Side-chain swaps in a nanobody against an Imm63 domain protein

The surface covered by this nanobody combined the exposed edge of a strand, a patch of hydrophobic side chains and a loop carrying two neighboring aspartates. It belonged to an Immunity protein 63 domain-containing protein from Alphaproteobacteria. All structures and binding effects described here were predicted by computer, and none is an experimental finding.

The target sequence: MTESEQPTKADLDRSARALLAFLERNLHERLFDYPFGSSYPKNSCESVSLIHTYLLEEKYRLGNVRIIKGTNRRHEHHLWVMADDLIYDLTAHQFPSREPVIGALADKFLLDEYPDWSFETNRDFVDRDEVIALYRAGVIPF

The starting nanobody: QVQLVESGGGLVQAGGSLRLSCAASGSLFDYYFMGWYRQAPGKQRELVAAITNGGSTDYADSVKGRFTLSRDNAKNTVYLQMNSLKPEDTAVYYCNVGFTGSYWGQGTQVTVSS

Co-folded model of the target and the binder:
Amino acid sequence: MTESEQPTKADLDRSARALLAFLERNLHERLFDYPFGSSYPKNSCESVSLIHTYLLEEKYRLGNVRIIKGTNRRHEHHLWVMADDLIYDLTAHQFPSREPVIGALADKFLLDEYPDWSFETNRDFVDRDEVIALYRAGVIPF
Amino acid sequence: QVQLVESGGGLVQAGGSLRLSCAASGSLFDYYFMGWYRQAPGKQRELVAAITNGGSTDYADSVKGRFTLSRDNAKNTVYLQMNSLKPEDTAVYYCNVGFTGSYWGQGTQVTVSS
Repeated sequence: MTESEQPTKADLDRSARALLAFLERNLHERLFDYPFGSSYPKNSCESVSLIHTYLLEEKYRLGNVRIIKGTNRRHEHHLWVMADDLIYDLTAHQFPSREPVIGALADKFLLDEYPDWSFETNRDFVDRDEVIALYRAGVIPF
Repeated sequence: QVQLVESGGGLVQAGGSLRLSCAASGSLFDYYFMGWYRQAPGKQRELVAAITNGGSTDYADSVKGRFTLSRDNAKNTVYLQMNSLKPEDTAVYYCNVGFTGSYWGQGTQVTVSS
């Protein structure tokens, strides 16, 4: 039952919810100063996607995590995370009447409103070592 | 509703080439993601190559420069050209397609002998 074993969807969803709760708490507690964190969930989709990706890779050793950059017809961007075929968008509630997306196999809003998808591979915006240090110190739960 | 038909696997000597095909049946014109994964016995499944509806591609580091992913939207088909094959590429290769849900093929065996 060792590490050829992958985490379950329930494991990934639980971790995502822990991170979501931290991101909301951090607005007041200011434990992690990341780019655009003071405006979370607005303007922070790139930062949050990177934080989430680093934590998935560190905790679960996943090789199947991707950041998607969706682009609308006005050339505006929104970013979120895929782990295998599961969609995670912890900044979705910046949009009216939306809730964070936790482990969805499809999301109509993301497909309809940001239909032009590409992989975001630039990771300079948030320092991985800082995220991992805060995770190992118990500051960022996951 | 959506069925995926994988083909092109087989046995090949190291240094050889194979081309995998994944054809989607039905009406598949708004997919956002198509990709190839592989799994060797006793190992985790890994993403090998993927392409988005916008044409953006990503490759596992172990296959960069050797494998090329392309698509033919008129045929709802994604191709994986595998060159300079190594014994380490031996695995079952699975096609995955995402649009209104997530769909997986049954897998095709690739075996690279030294």

Numbering runs sequentially along each chain and follows no antibody scheme. In the starting model, the binder's CDR2 lay along target residues P115 to F119, CDR1 reached target L111 and W117, and CDR3 and the framework met target D84 and D85. Each mutant was built on the best design so far, the running best, and compared with it.

The first mutant carried D58Y in CDR2, where the binder's aspartate had packed against target F119. Of the two, the starting design was by far the better predicted binder. The mutant had no reliable docked structure, so the cause was unclear, but offering a ring to a nearby phenylalanine was evidently not enough.

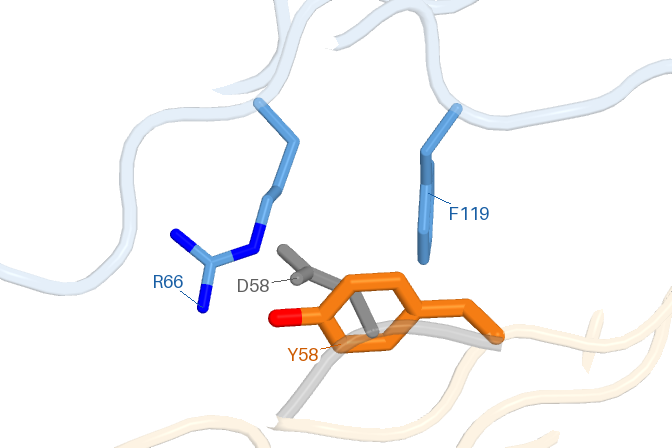
D58Y beside target R66 and F119, with the old side chain in gray, the new one in orange and target residues in blue. The close-ups each come from a single predicted structure, whose polar contacts are dashed; some don't hold up in repeat predictions, and the text doesn't count them.

N53K replaced a CDR2 asparagine that hydrogen-bonded to the backbone of target P115 and W117. This mutant was predicted to bind much worse, and its placement was uncertain. A short amide can both donate and accept hydrogen bonds, whereas a long, flexible lysine only donates and probably could not reproduce that fit.

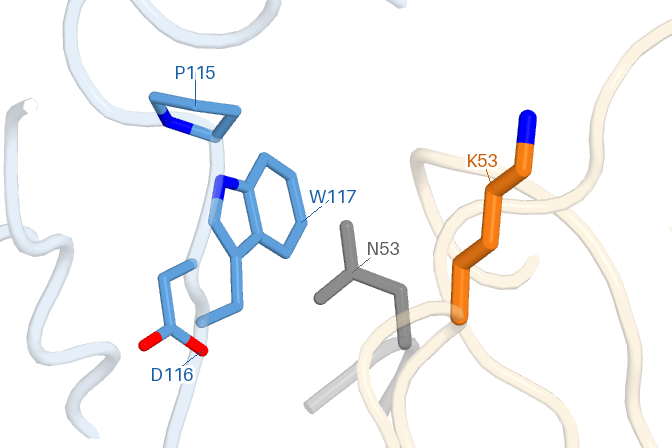
N53K with target P115, D116 and W117.

Y32W/S56A/F99Y touched all three CDRs. Binder Y32 had packed on target L111 and W117 and hydrogen-bonded to the L105 backbone, S56 had rested on target S118 and bonded to the F119 backbone, and F99 had grazed target A106. Together, the swaps lowered predicted affinity. W32 added packing on target M82, A56 stayed on S118, and Y99 only brushed A106 and L111, but both hydrogen bonds were gone. Binder G54 also lost its backbone bond to target W117, and T52 its packing on S118. A looser hold on the strand may explain the drop, though no single swap could be blamed.

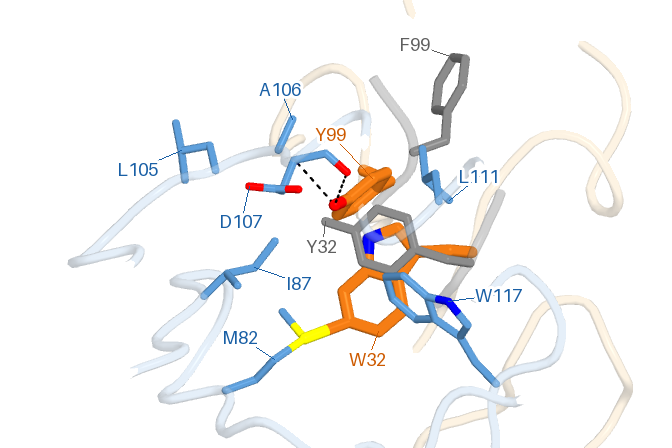
Y32W and F99Y among target M82, L105, A106, L111 and W117.

D58E lengthened the binder's aspartate on target F119 by one carbon. Between this mutant and the starting design, the prediction strongly favored the start. No convincing complex emerged to show why, but keeping the negative charge did not suffice.

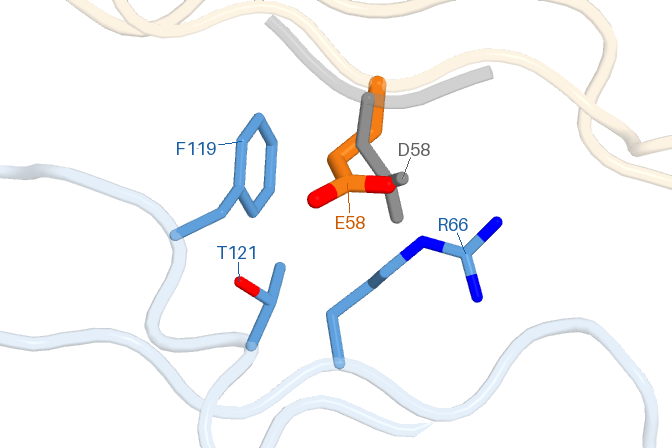
D58E near target R66, F119 and T121.

In T57I/D58P/S102T, binder T57 had only skimmed target F119 and D58 had packed against it, while S102 in CDR3 had hydrogen-bonded to target D85 and packed on D85 and L105. The mutant was expected to bind far worse, and it lacked a dependable pose. Proline may have distorted the binder's strand, or threonine's methyl may have crowded D85, but the effects could not be separated.

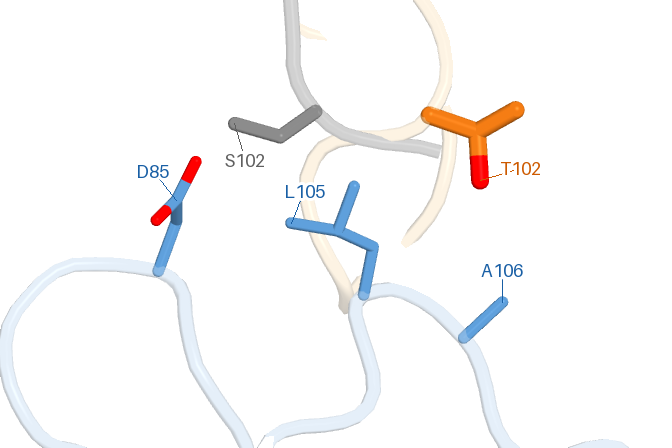
S102T with target D85, L105 and A106.

F33G/G54K/T100G changed a CDR1 ring that packed on target F119, a CDR2 glycine whose backbone bonded to that of target W117, and a CDR3 threonine that grazed target A106. The combination cut computed affinity sharply and left the binding position unresolved. Stripping away the ring and putting a long side chain against the strand were both plausible causes.

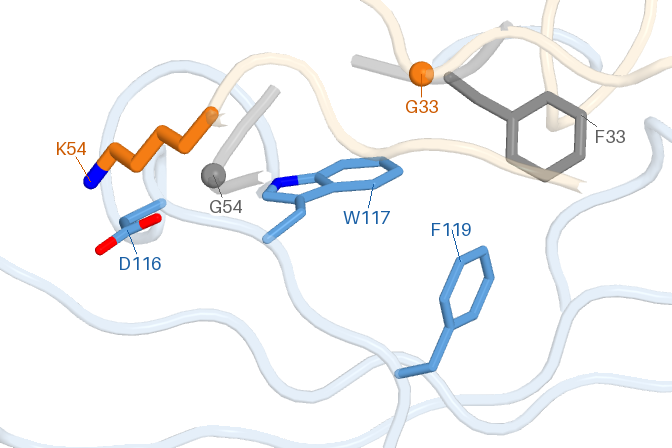
G54K and F33G, laid onto the earlier design's pose, with target D116, W117 and F119.

T100Y enlarged that same CDR3 threonine, which had hardly reached target A106. This time the better predicted binder of the pair was the mutant. The tyrosine packed on target L111 and hydrogen-bonded to D112, while binder Y32 gained packing on target P115 and gave up its bond to the L105 backbone. A long ring with a polar tip seemed to suit a helix that offered a leucine next to an aspartate. T100Y became the running best.

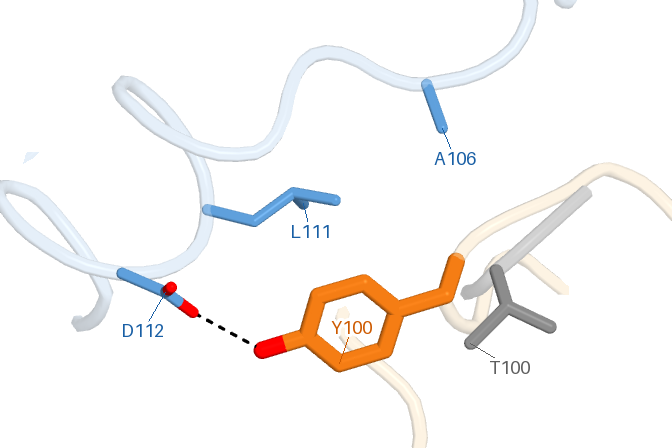
T100Y with target A106, L111 and D112.

G54P altered the CDR2 glycine, which now sat in light contact with target D116 and W117. The mutant was modelled as binding far worse, with no trustworthy pose. Proline restricts the backbone and has no amide hydrogen, so it probably disrupted the turn beside the target's strand.

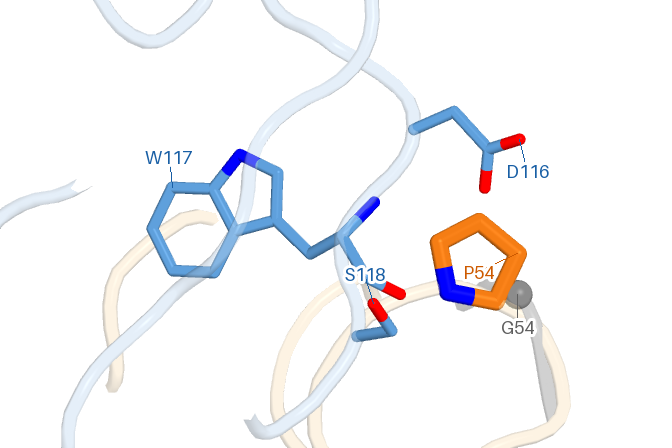
G54P, laid onto the earlier design's pose, beside target D116, W117 and S118.

T52N replaced a CDR2 threonine that hydrogen-bonded to the backbone of target W117 and packed on W117, S118 and F119. The swap greatly reduced predicted affinity, and the mutant could not be docked with confidence. Asparagine is also polar, but its different shape and reach probably could not supply the bond and the packing together.

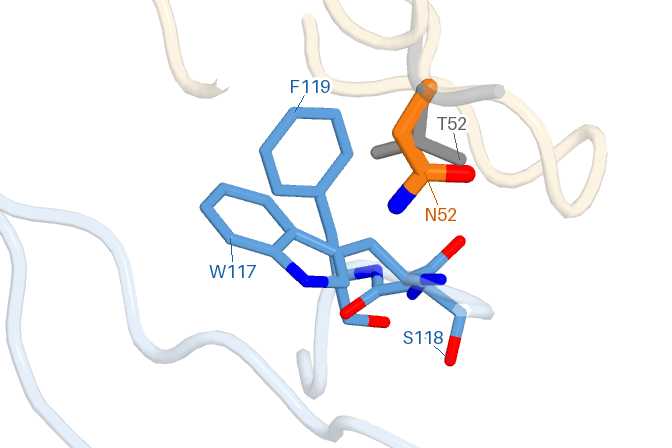
T52N, laid onto the earlier design's pose, against target W117, S118 and F119.

T57I was then made alone, at the CDR2 position that skimmed target F119. Set against the running best, the mutant was the stronger predicted binder. Isoleucine touched F119 just as lightly, so the contacts did not explain the gain. The swap was kept, and it suggested that the earlier trouble with T57I/D58P/S102T lay with its companions.

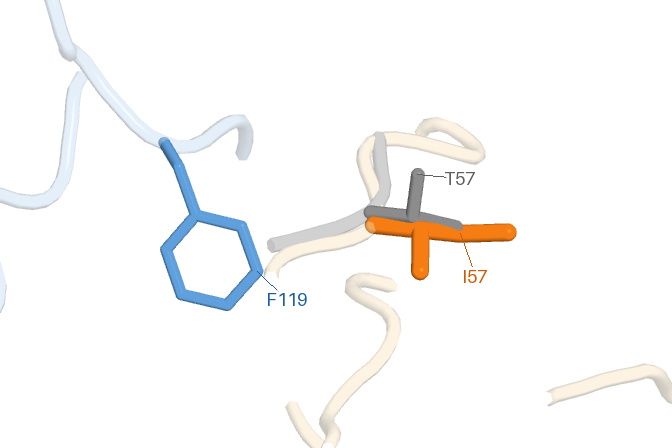
T57I near target F119.

F33I exchanged the CDR1 ring on target F119 for a branched aliphatic side chain. The mutant was predicted to bind better. Isoleucine still packed on F119 and also met target W117, perhaps because a compact hydrophobic group fitted more easily between the two aromatics. The running best now carried F33I/T57I/T100Y.

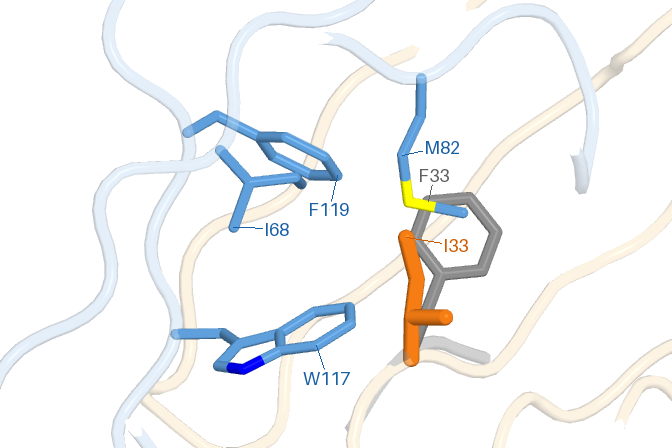
F33I among target I68, M82, W117 and F119.

S102V took the hydroxyl from the CDR3 serine that bonded to target D85 and packed on D85 and L105. Predicted affinity fell steeply, and no settled pose was found. Valine cannot hydrogen-bond to a carboxylate through its side chain, and it is branched like the threonine tried earlier, so both polarity and small size may have mattered.

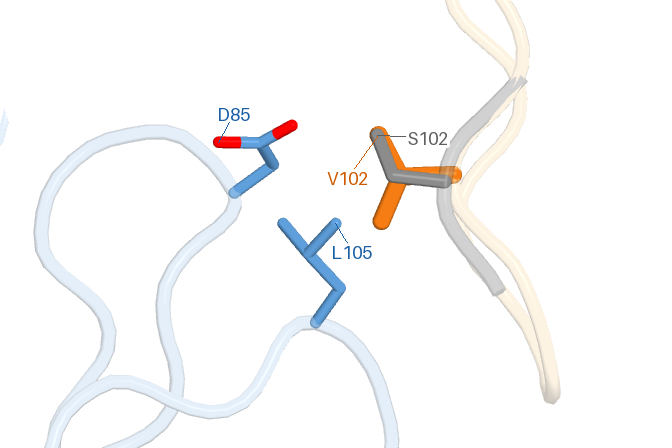
S102V, laid onto the earlier design's pose, with target D85 and L105.

G101R added a long, charged side chain where CDR3 brushed target L105 and A106. Of the two designs, the running best had the higher computed affinity. Arginine made the same faint contacts and found no acidic partner. It may have cost the loop some of glycine's freedom while giving nothing back.

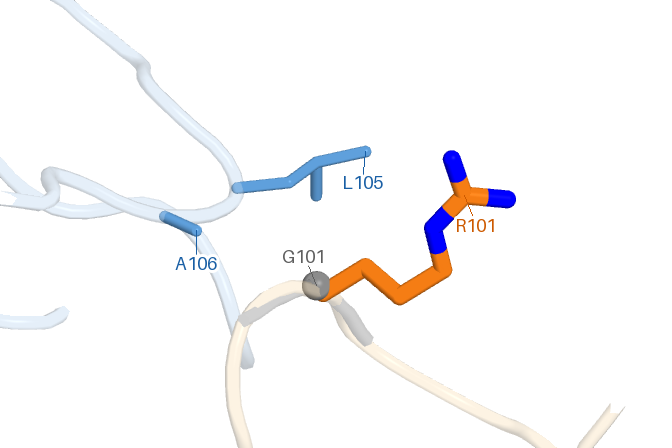
G101R near target L105 and A106.

Y100M replaced the CDR3 tyrosine, which at this stage packed on target K108 and L111 and hydrogen-bonded to D112. The mutant was expected to bind much worse. Methionine kept both packing contacts but lost the hydrogen bond, which implied that tyrosine's hydroxyl, perhaps with the rigid ring that aimed it, was important.

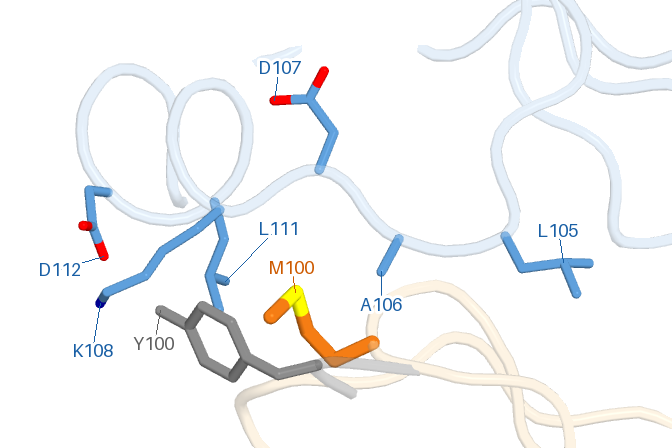
Y100M with target A106, K108, L111 and D112.

T52I returned to the binder's threonine that bonded to the target W117 backbone and packed along W117 to F119. It caused a large loss of predicted affinity and gave no credible complex. Isoleucine kept the branching without the hydroxyl, while asparagine had kept polarity without the branching, so the site seemed to need threonine's particular combination.

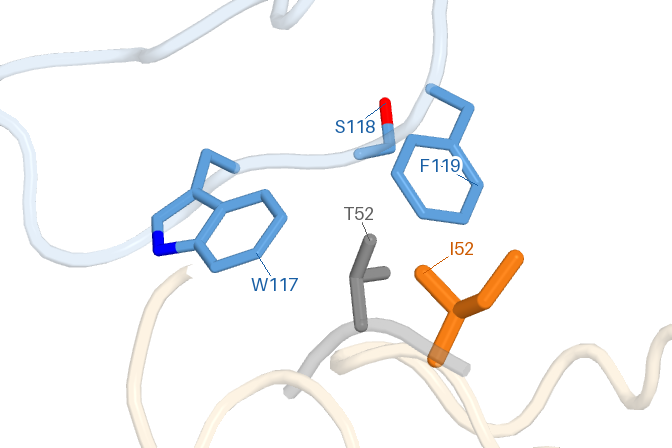
T52I, laid onto the earlier design's pose, against target W117, S118 and F119.

In F29S/D58W/G98L, neither F29 in CDR1 nor G98 in CDR3 had held a steady target contact. Binder D58 by now packed on target R66 and F119 and formed a salt bridge with R66. Of the running best and this mutant, the mutant was the better predicted binder. W58 gave up the salt bridge but lay against target N64, R66 and F119, L98 packed on target W117, and S29 remained out of steady contact. Binder I33 traded target F119 for M82. Broader packing probably outweighed the lost charge pair, but none of the swaps was tested alone, and tyrosine at 58 had fared badly in the starting design. All three were carried forward.

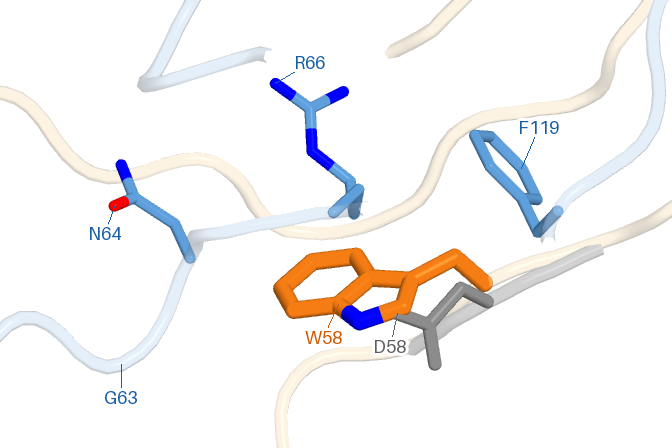
D58W with target G63, N64, R66 and F119.

The best design overall was F29S/F33I/T57I/D58W/G98L/T100Y, which had a confidently modelled interface and was predicted to bind far better than the start.

Its sequence: QVQLVESGGGLVQAGGSLRLSCAASGSLSDYYIMGWYRQAPGKQRELVAAITNGGSIWYADSVKGRFTLSRDNAKNTVYLQMNSLKPEDTAVYYCNVLFYGSYWGQGTQVTVSS

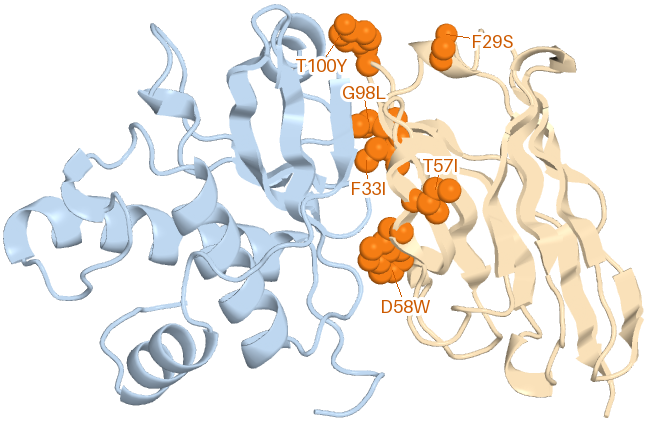
The final complex, with the target in pale blue, the binder in pale orange and side chains that differ from the start as orange spheres.

The predictions favored a binder that kept a close, hydrogen-bonded fit to the backbone of target P115 to F119, using T52, N53, G54 and S56. They also favored a small hydroxyl at binder 102 for target D85, and a tyrosine at 100 to cover target K108 and L111 while bonding to D112. Around target M82 and W117, the preferred design placed isoleucine at 33 and leucine at 98 alongside Y32, and it laid tryptophan at 58 across target N64, R66 and F119, although the evidence for L98 and W58 came only as a package. Isoleucine at 57 helped for no visible reason. The changes to avoid, by these predictions, were disturbing the CDR2 turn, removing the hydroxyl at binder 52, 100 or 102, and adding an unpartnered arginine at 101.